Side-chain swaps in a nanobody against PhyH

Our target is the phytanoyl-CoA dioxygenase PhyH from Chitinophaga skermanii.

Target sequence: MPAIYTRVECAQLMAAIEEATQNERFRRSNELFAIRRFLHEVPAAWGILNNAALQDVLASLSTGKLRPVKSIYFDKPGGSNWFVSYHHDLTISVTSRHDVPGFGPWTKKPGYFAVQPPLSYLQNIFTLRIHLDDTNEENGALRVVPSSHNKGLYRPETIDWTLETEDTCCVEAGGIMIMKPLLLHASGRTTNQASRRVIHIEFTTDTLPAPLTWEESL

Starting nanobody, numbered sequentially along the chain: QVQLVESGGGLVQPGGSLRLSCAASGIPFSPNSVGWYRQAPGKQRELVARSSRDSSTEYADSVKGRFTISRDNDKSTVYLQMNSLKPEDTAVYYCNIRLEVPGVPVAADSWGQGTQVTVSS

Modelled complex:
């Protein structure tokens, strides 16, 4: 099954995004546009995203019921000079701050909090990146260090390129990529006029220790 | 939580045999590729054998004809039968599950803690 989403479904997602972002608080730039709390900000999106094909993929990843707990839409326009060096995705989104052992450091966000959890929570997350455009090296396809998610908090500045390799993750429109938050990944500048629109959703079966609650429960 | 638990390692004389087992939990077993890797001191981790979703197998050249991978999907367990063991087979052996979703790049494999195999007289 080469694509998870049809061209029609991709167009429906883009229309829902456009309708929800007509508000002036969603100002665009020439480098990167992002919508955090994506499934809340674009409420029509989940009904389109949660098709039978996605459910089959989720069932192949875990015997437990995976549910979304963090979502971000990224729009990197054509010709953009924006890039991100190698990093981990180290934080989760929670509704409120509570001092629970093993959770920290904390960052306050508009209407919620980000926190680094114990590594076991990150290890139990699957990140699905849903591509609305064909993605290749020329429009900033994600680069990864294979298997790096199995090496704990692998500091990017310590990568020994005589020992590590780099893969480029090309994905067709309507396709997805599956990764882990601790995977070292980077994106480059766009070298062509093609845009890159990606929906990033983190899924887990975990519940958080009380009183912490996932911010994006559906 | 995904867990992979290896067993069956130990000390064995050259020419001997061992059978490694890896039990998986928290992940569907049958739709995924499972395999064995090994890492000797001071060396990079290398593929030993892999069993794909379609039951096709792949072996490192250094073990062909001596090692056999098999899987029992009902028990969520993968095995490595190691025959005619040599001192150069000495390593920590790791179980790996790689998610296979057709047409989807997946960078989300899982690893066990490893089991030591030592081939020495």
């Amino acid at each position: 099954m080469p694509a998870i989403y049809t061209r029609v479904e991709c167009a429906q997602l883009m229309a829902a995004i456009e309708e929800a972002t007509q508000n002036e608080r969603f100002r665009r730039s020439n480098e990167l546009f992002a919508i955090r709390r994506f499934l809340h900000e674009v409420p029509a999106a989940w009904g389109i995203l949660n098709n039978a094909a996605l459910q089959d993929v989720l069932a192949s990843l875990s015997t437990g019921k995976l549910r979304p707990v963090k979502s971000i839409y990224f729009d990197k326009p054509g010709g953009s000079n924006w890039f991100v060096s190698y990093h981990h995705d180290l934080t989760i989104s929670v509704t409120s701050r509570h001092d629970v052992p093993g959770f920290g450091p904390w960052t306050k966000k508009p209407g919620y909090f980000a926190v680094q959890p114990p590594l076991s929570y990150l290890q139990n997350i699957f990140t699905l990146r849903i591509h609305l455009d064909d993605t290749n090296e020329e429009n900033g396809a994600l680069r990864v260090v294979p298997s790096s998610h199995n090496k704990g908090l692998y500091r990017p500045e310590t990568i020994d390129w005589t020992l590590e390799t780099e893969d480029t993750c090309c994905v067709e429109a309507g396709g997805i990529m599956i990764m882990k938050p601790l995977l070292l990944h980077a994106s480059g500048r766009t070298t062509n006029q093609a845009s890159r629109r990606v929906i990033h959703i983190e899924f887990t079966t975990d519940t958080l220790p009380a009183p912490l609650t996932w911010e994006e429960s559906l | 939580q995904v867990q992979l638990v290896e067993s069956g390692g130990g000390l064995v004389q050259p020419g001997g045999s061992l059978r490694l087992s890896c039990a998986a939990s928290g992940i569907p077993f049958s739709p995924n590729s499972v395999g064995w890797y090994r890492q000797a001191p001071g060396k990079q981790r290398e593929l030993v054998a892999r069993s794909s979703r379609d039951s096709s197998t792949e072996y490192a050249d250094s073990v062909k004809g001596r090692f056999t991978i098999s899987r029992d999907n009902d028990k969520s367990t993968v095995y490595l039968q190691m025959n005619s063991l040599k001192p150069e087979d000495t390593a920590v052996y790791y179980c790996n599950i790689r998610l296979e979703v057709p047409g989807v790049p997946v960078a989300a494999d899982s690893w066990g803690q490893g089991t030591q195999v030592t081939v020495s007289s």

Every structure here, and every gain, loss or tie, is a computed estimate rather than a measurement.

Variant 1. Alanine in place of Gly103, in the binder's CDR3, ranks level with the starting design, which stays as our reference. Glycine only grazes target Met1, whereas alanine rests on target Ile176 and Ile178. The pose shifts, and binder Val104 and Pro105 give up contacts with that strand while new ones form nearby, so gains and losses may cancel.

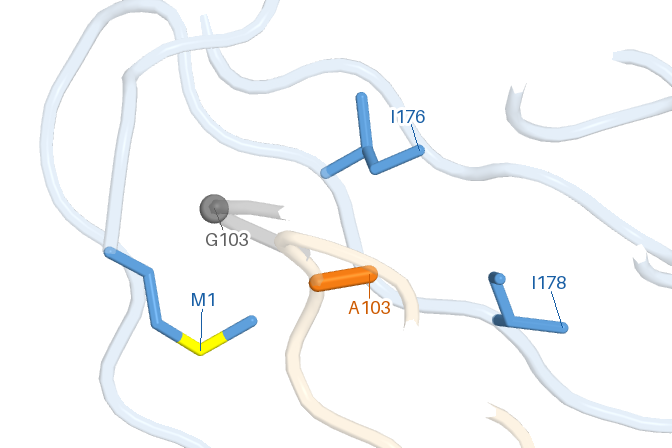
Alanine (orange) in place of Gly103 (gray), with target Met1, Ile176 and Ile178 in blue and the old binder laid onto the new pose. Here and below, any dashes link polar atoms that lie close in one sampled model; the text follows the consensus of the predictions, so the two can differ.

Variant 2. Aspartate in place of Ala108, also in CDR3, is predicted to weaken binding. Alanine nestles against target Phe126, Met179 and Lys180, while the variant cannot be placed with confidence. A charge is probably costly among these largely nonpolar contacts, even with a lysine nearby.

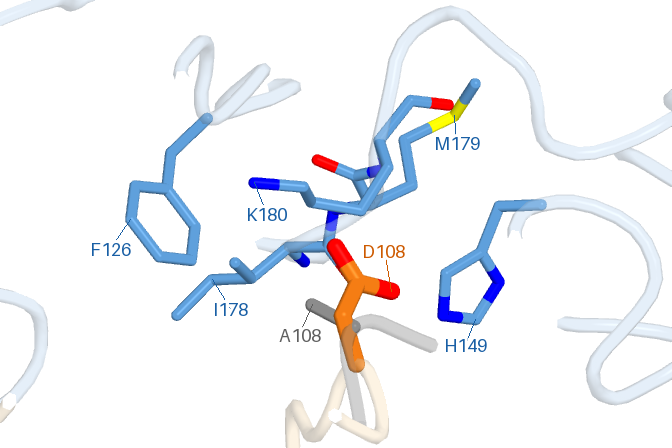
Aspartate in place of Ala108, overlaid on the earlier pose near target Phe126, Met179 and Lys180.

Variant 3. Serine in place of Val101 in CDR3 ranks lower. Valine only brushes target Val57, Ser60 and Ile178, yet serine leaves the pose uncertain. Such light contacts explain little, though valine may help shape the loop.

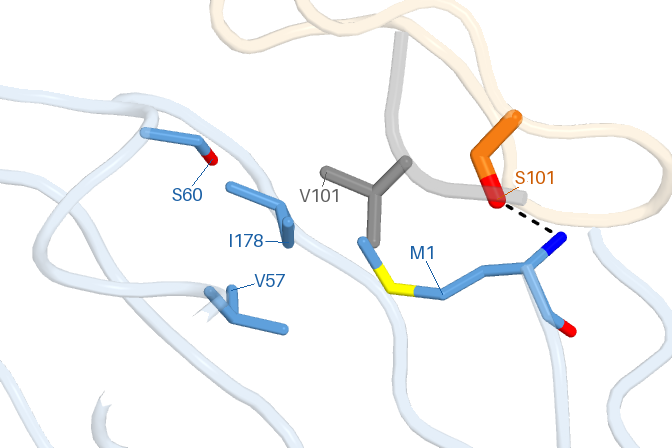
Serine in place of Val101, with target Met1, Val57, Ser60 and Ile178.

Variant 4. Serine in place of Asp109 in CDR3 is computed to be unfavorable, and no reliable pose emerges. Aspartate hydrogen-bonds to target His149 through its backbone. Serine could do that too, so the acidic side chain probably contributes something of its own.

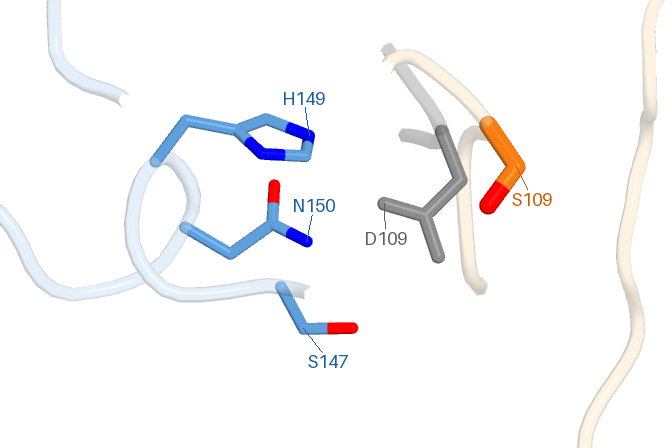
Serine in place of Asp109, with target Ser147, His149 and Asn150.

Variant 5. Leucine in place of Val106 in CDR3 is predicted to diminish binding. Valine lies against Ile178 on a target strand, while leucine gives no dependable placement. Both are hydrophobic, so valine's shorter reach or its preference for an extended backbone may matter.

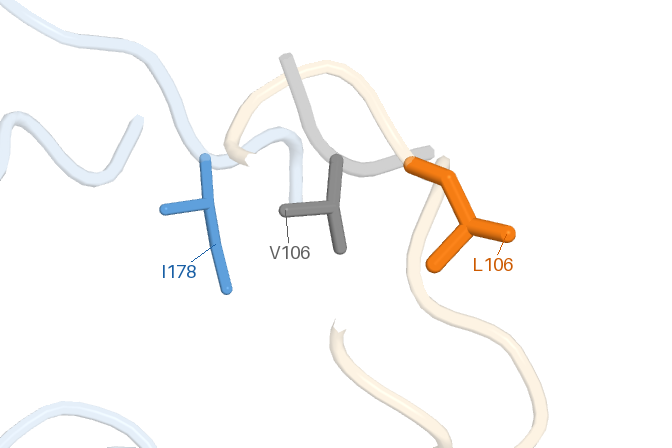
Leucine in place of Val106, beside target Ile178.

Variant 6. With aspartate in place of Leu99 in CDR3, the design ranks lower. Leucine meets target Leu61 and Phe126, and without it the pose is in doubt. Burying a carboxylate on this greasy patch would likely strip away its water with little in return.

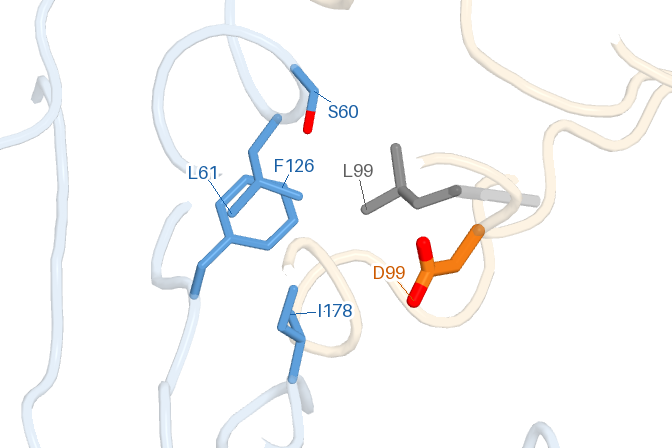
Aspartate in place of Leu99, overlaid on the earlier pose near target Leu61 and Phe126.

Variant 7. Leucine in place of Val104 in CDR3 is predicted to weaken binding. Valine sits on target Ile176 and Ile178, but the variant finds no convincing pose. As at binder position 106, a compact, beta-branched side chain may suit the strand better.

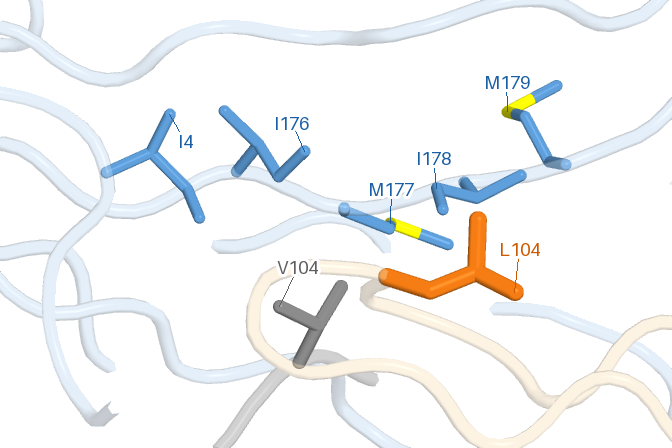
Leucine in place of Val104, overlaid on the earlier pose near target Ile176 and Ile178.

Variant 8. Glutamate in place of Asn32, in CDR1, is computed to be unfavorable. Asparagine just reaches Ser60 on a target helix, and glutamate leaves the complex poorly defined. Its negative charge may be unwelcome near the backbone carbonyls there.

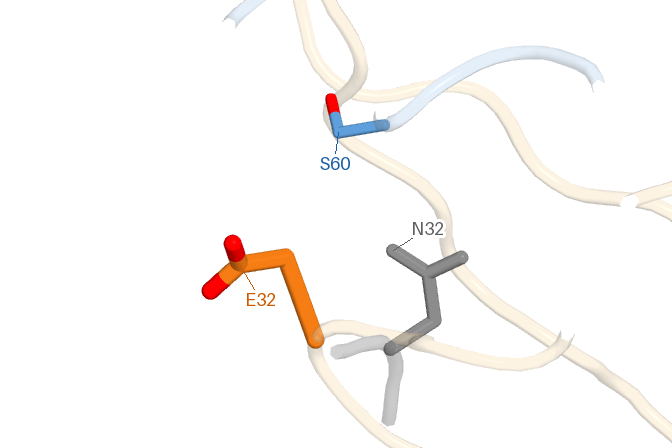
Glutamate in place of Asn32, overlaid on the earlier pose near target Ser60.

Variant 9. Glutamine in place of Asn32 is predicted to boost binding greatly. The glancing contact becomes a hydrogen bond to the backbone of target Ser60, and binder Leu99 now leans on that serine too. Glutamine seems to combine the reach that asparagine lacks with the donor group that glutamate lacks. This becomes the reference.

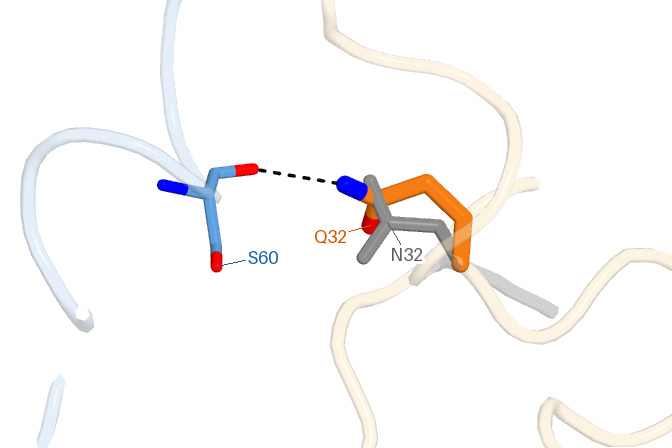
Glutamine in place of Asn32, beside target Ser60.

Variant 10. Asparagine in place of Ile27 in CDR1 ranks far lower, with no trustworthy pose. Isoleucine only skims target Ser60, Leu61 and Thr63, too little to explain the drop. It may instead support the loop from within.

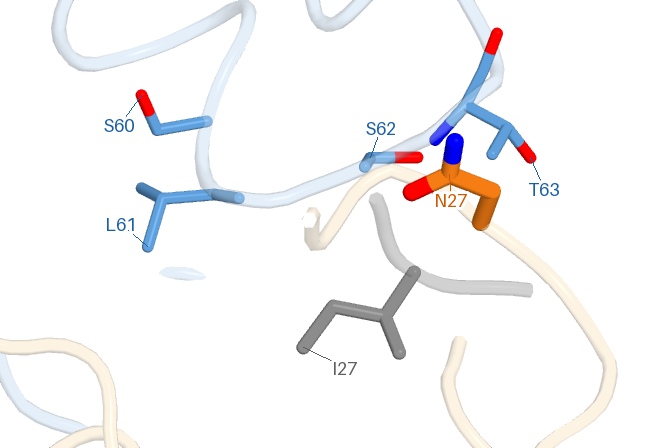
Asparagine in place of Ile27, overlaid on the earlier pose near target Ser60 through Thr63.

Variant 11. Leucine in place of Ala108 is predicted to diminish binding sharply. It keeps alanine's contacts with target Phe126, Met179 and Lys180 and adds His149, while binder Pro31 gains target Ser60. The contacts don't account for the loss, but the larger side chain may crowd a tight spot.

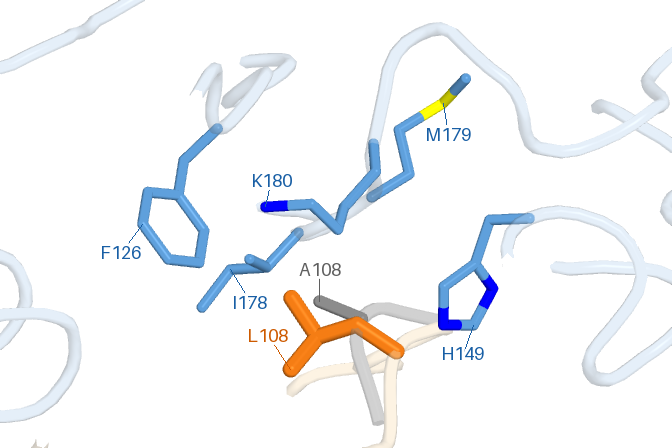
Leucine in place of Ala108, with target Phe126, His149, Met179 and Lys180.

Variant 12. Asparagine in place of Gly26 in CDR1 is computed to be favorable. Both residues merely graze Ser62 and Thr63 in a target loop, so the contacts offer no reason, though reduced flexibility is a possibility. The swap joins Gln32 in the reference.

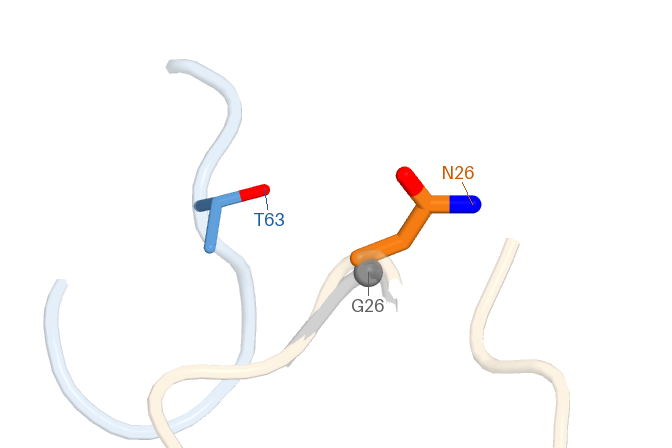
Asparagine in place of Gly26, beside target Thr63.

Variant 13. Phenylalanine in place of Ala107 in CDR3 is predicted to strengthen binding. The backbone hydrogen bond with target Ile178 and the contact with Leu183 persist, and the ring now reaches target Val144, Pro146, Asp167, Cys169 and Met177. Covering this mostly nonpolar surface apparently outweighs lost packing on target Met179 and between binder Pro105 and target Cys169. The reference now carries Phe107 too.

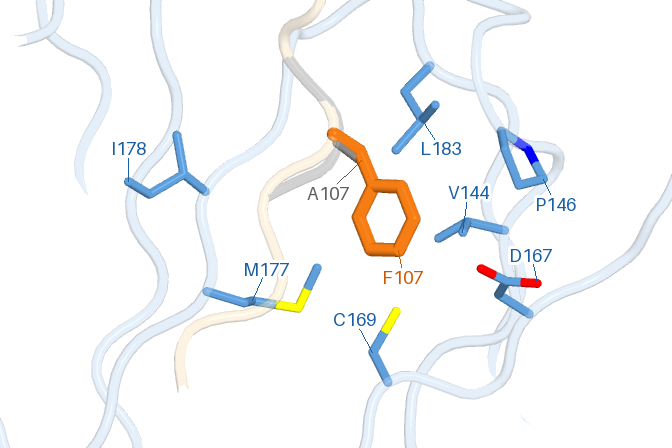
Phenylalanine in place of Ala107, among target Val144, Pro146, Asp167, Cys169, Met177, Ile178 and Leu183.

Variant 14. Tyrosine in place of Ala108 ranks lower. It retains target Phe126 and Lys180 and adds Leu61, and binder Asp109 gains a hydrogen bond to target Asn150. However, binder Gln44, Phe107 and Trp111 each lose an interaction, suggesting that bulk here disturbs the fit elsewhere.

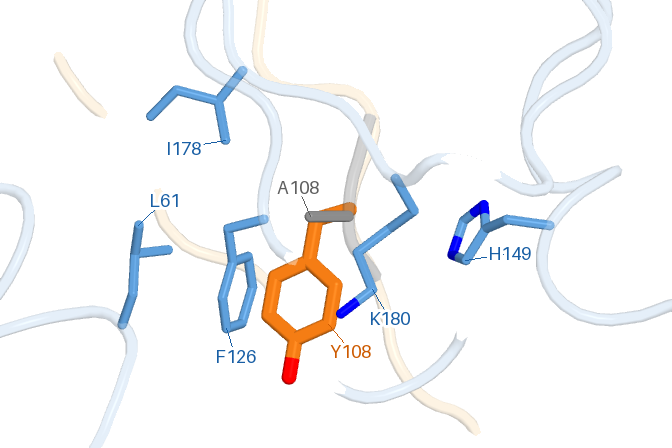
Tyrosine in place of Ala108, with target Leu61, Phe126 and Lys180.

Variant 15. Leucine in place of Pro31 in CDR1 is computed to be about neutral, so the reference stands. Either side chain rests on target Ser60, which may simply need a nonpolar neighbor here. Binder Trp111 loses its packing against target Ser147 at no evident cost.

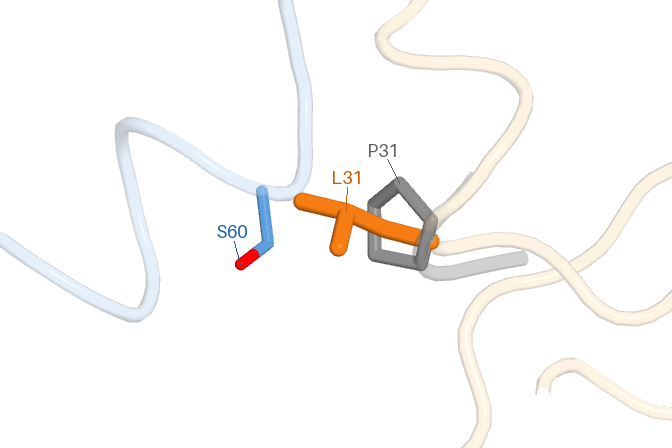
Leucine in place of Pro31, beside target Ser60.

Variant 16. Serine in place of Pro28 in CDR1 is predicted to weaken binding severely. Proline spans target Ser60 through Thr63, where a helix gives way to a loop, but serine holds no lasting contact. The pose moves, and binder Pro31 and framework Gln44 lose their contacts too. The ring likely supplies both packing and rigidity.

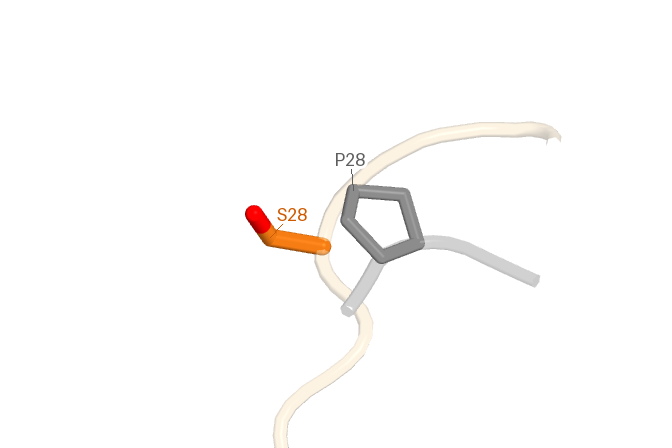
Serine in place of Pro28, with the old binder laid onto the new pose and no target residue near enough to draw.

Variant 17. Phenylalanine in place of Ile27 is computed to be strongly unfavorable. Faint contact with target Leu61 and Thr63 shrinks to Thr63 alone. Binder Pro31 and Trp111 lose packing, although binder Gln1 gains a hydrogen bond to target Asn124. Together with the asparagine result, this suggests that the loop depends on isoleucine's shape as well as its hydrophobicity.

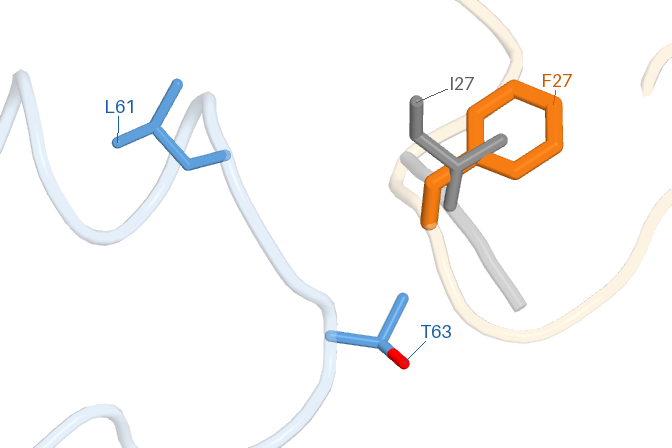
Phenylalanine in place of Ile27, with target Leu61 and Thr63.

Variant 18. With threonine in place of Pro28, the design ranks far lower. Proline's fit along target Ser60 through Thr63 gives way to an uncertain pose. Like serine, threonine is polar and has no ring to restrain the backbone, which may explain both results.

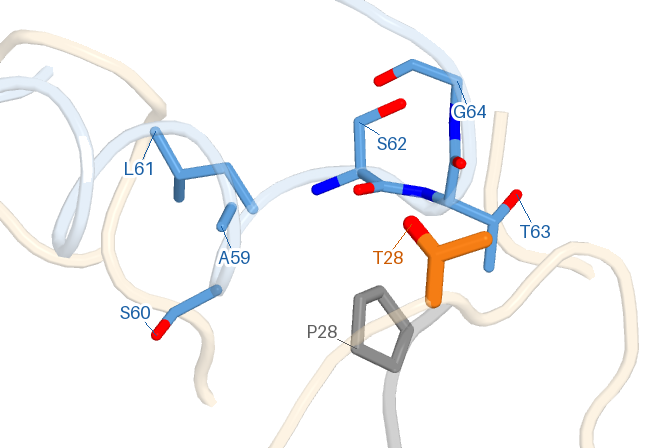
Threonine in place of Pro28, overlaid on the earlier pose near target Ala59 through Gly64.

The best design of the series is variant 13, which carries Asn26, Gln32 and Phe107. It ranks far higher than the start, and its interface is predicted with confidence.

Its sequence: QVQLVESGGGLVQPGGSLRLSCAASNIPFSPQSVGWYRQAPGKQRELVARSSRDSSTEYADSVKGRFTISRDNDKSTVYLQMNSLKPEDTAVYYCNIRLEVPGVPVFADSWGQGTQVTVSS

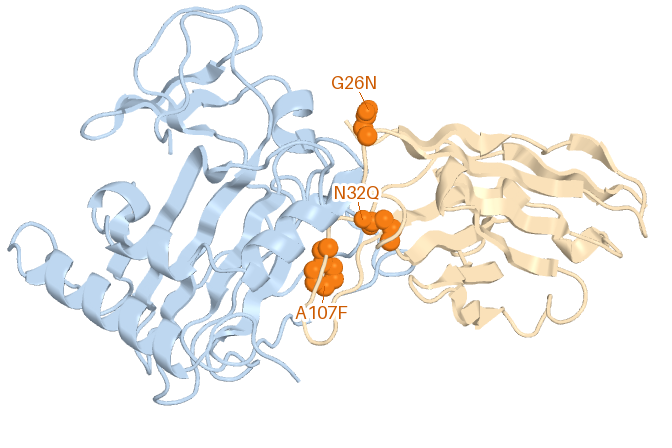
The final complex, with the target pale blue, the binder pale orange and side chains that differ from the start as orange spheres.

So what does PhyH want from a binder? In CDR3, the predictions favor a backbone that pairs with target Ile178 through binder Pro105 and Phe107, surrounded by nonpolar side chains of particular sizes. That means compact valines at 104 and 106, an aromatic ring at 107, a small alanine at 108 and leucine at 99 against target Leu61. Polar contacts complete this face: binder Asp109 hydrogen-bonds with target Ser147, His149 and Asn150, while framework Trp111 and Gln44 bond to target Ser147 and Thr162, respectively.

In CDR1, the predictions favor proline at 28 against target Ser60 through Thr63, and a long, neutral hydrogen-bond donor at 32 for the backbone of that serine. They prefer asparagine to glycine at 26 and accept proline or leucine at 31.

They argue against negative charge at binder positions 32, 99 and 108, extra bulk at 104, 106 and 108, and small polar replacements at 28 and 109. They also favor keeping binder Ile27 and Val101, which appear to matter even though they scarcely meet the target.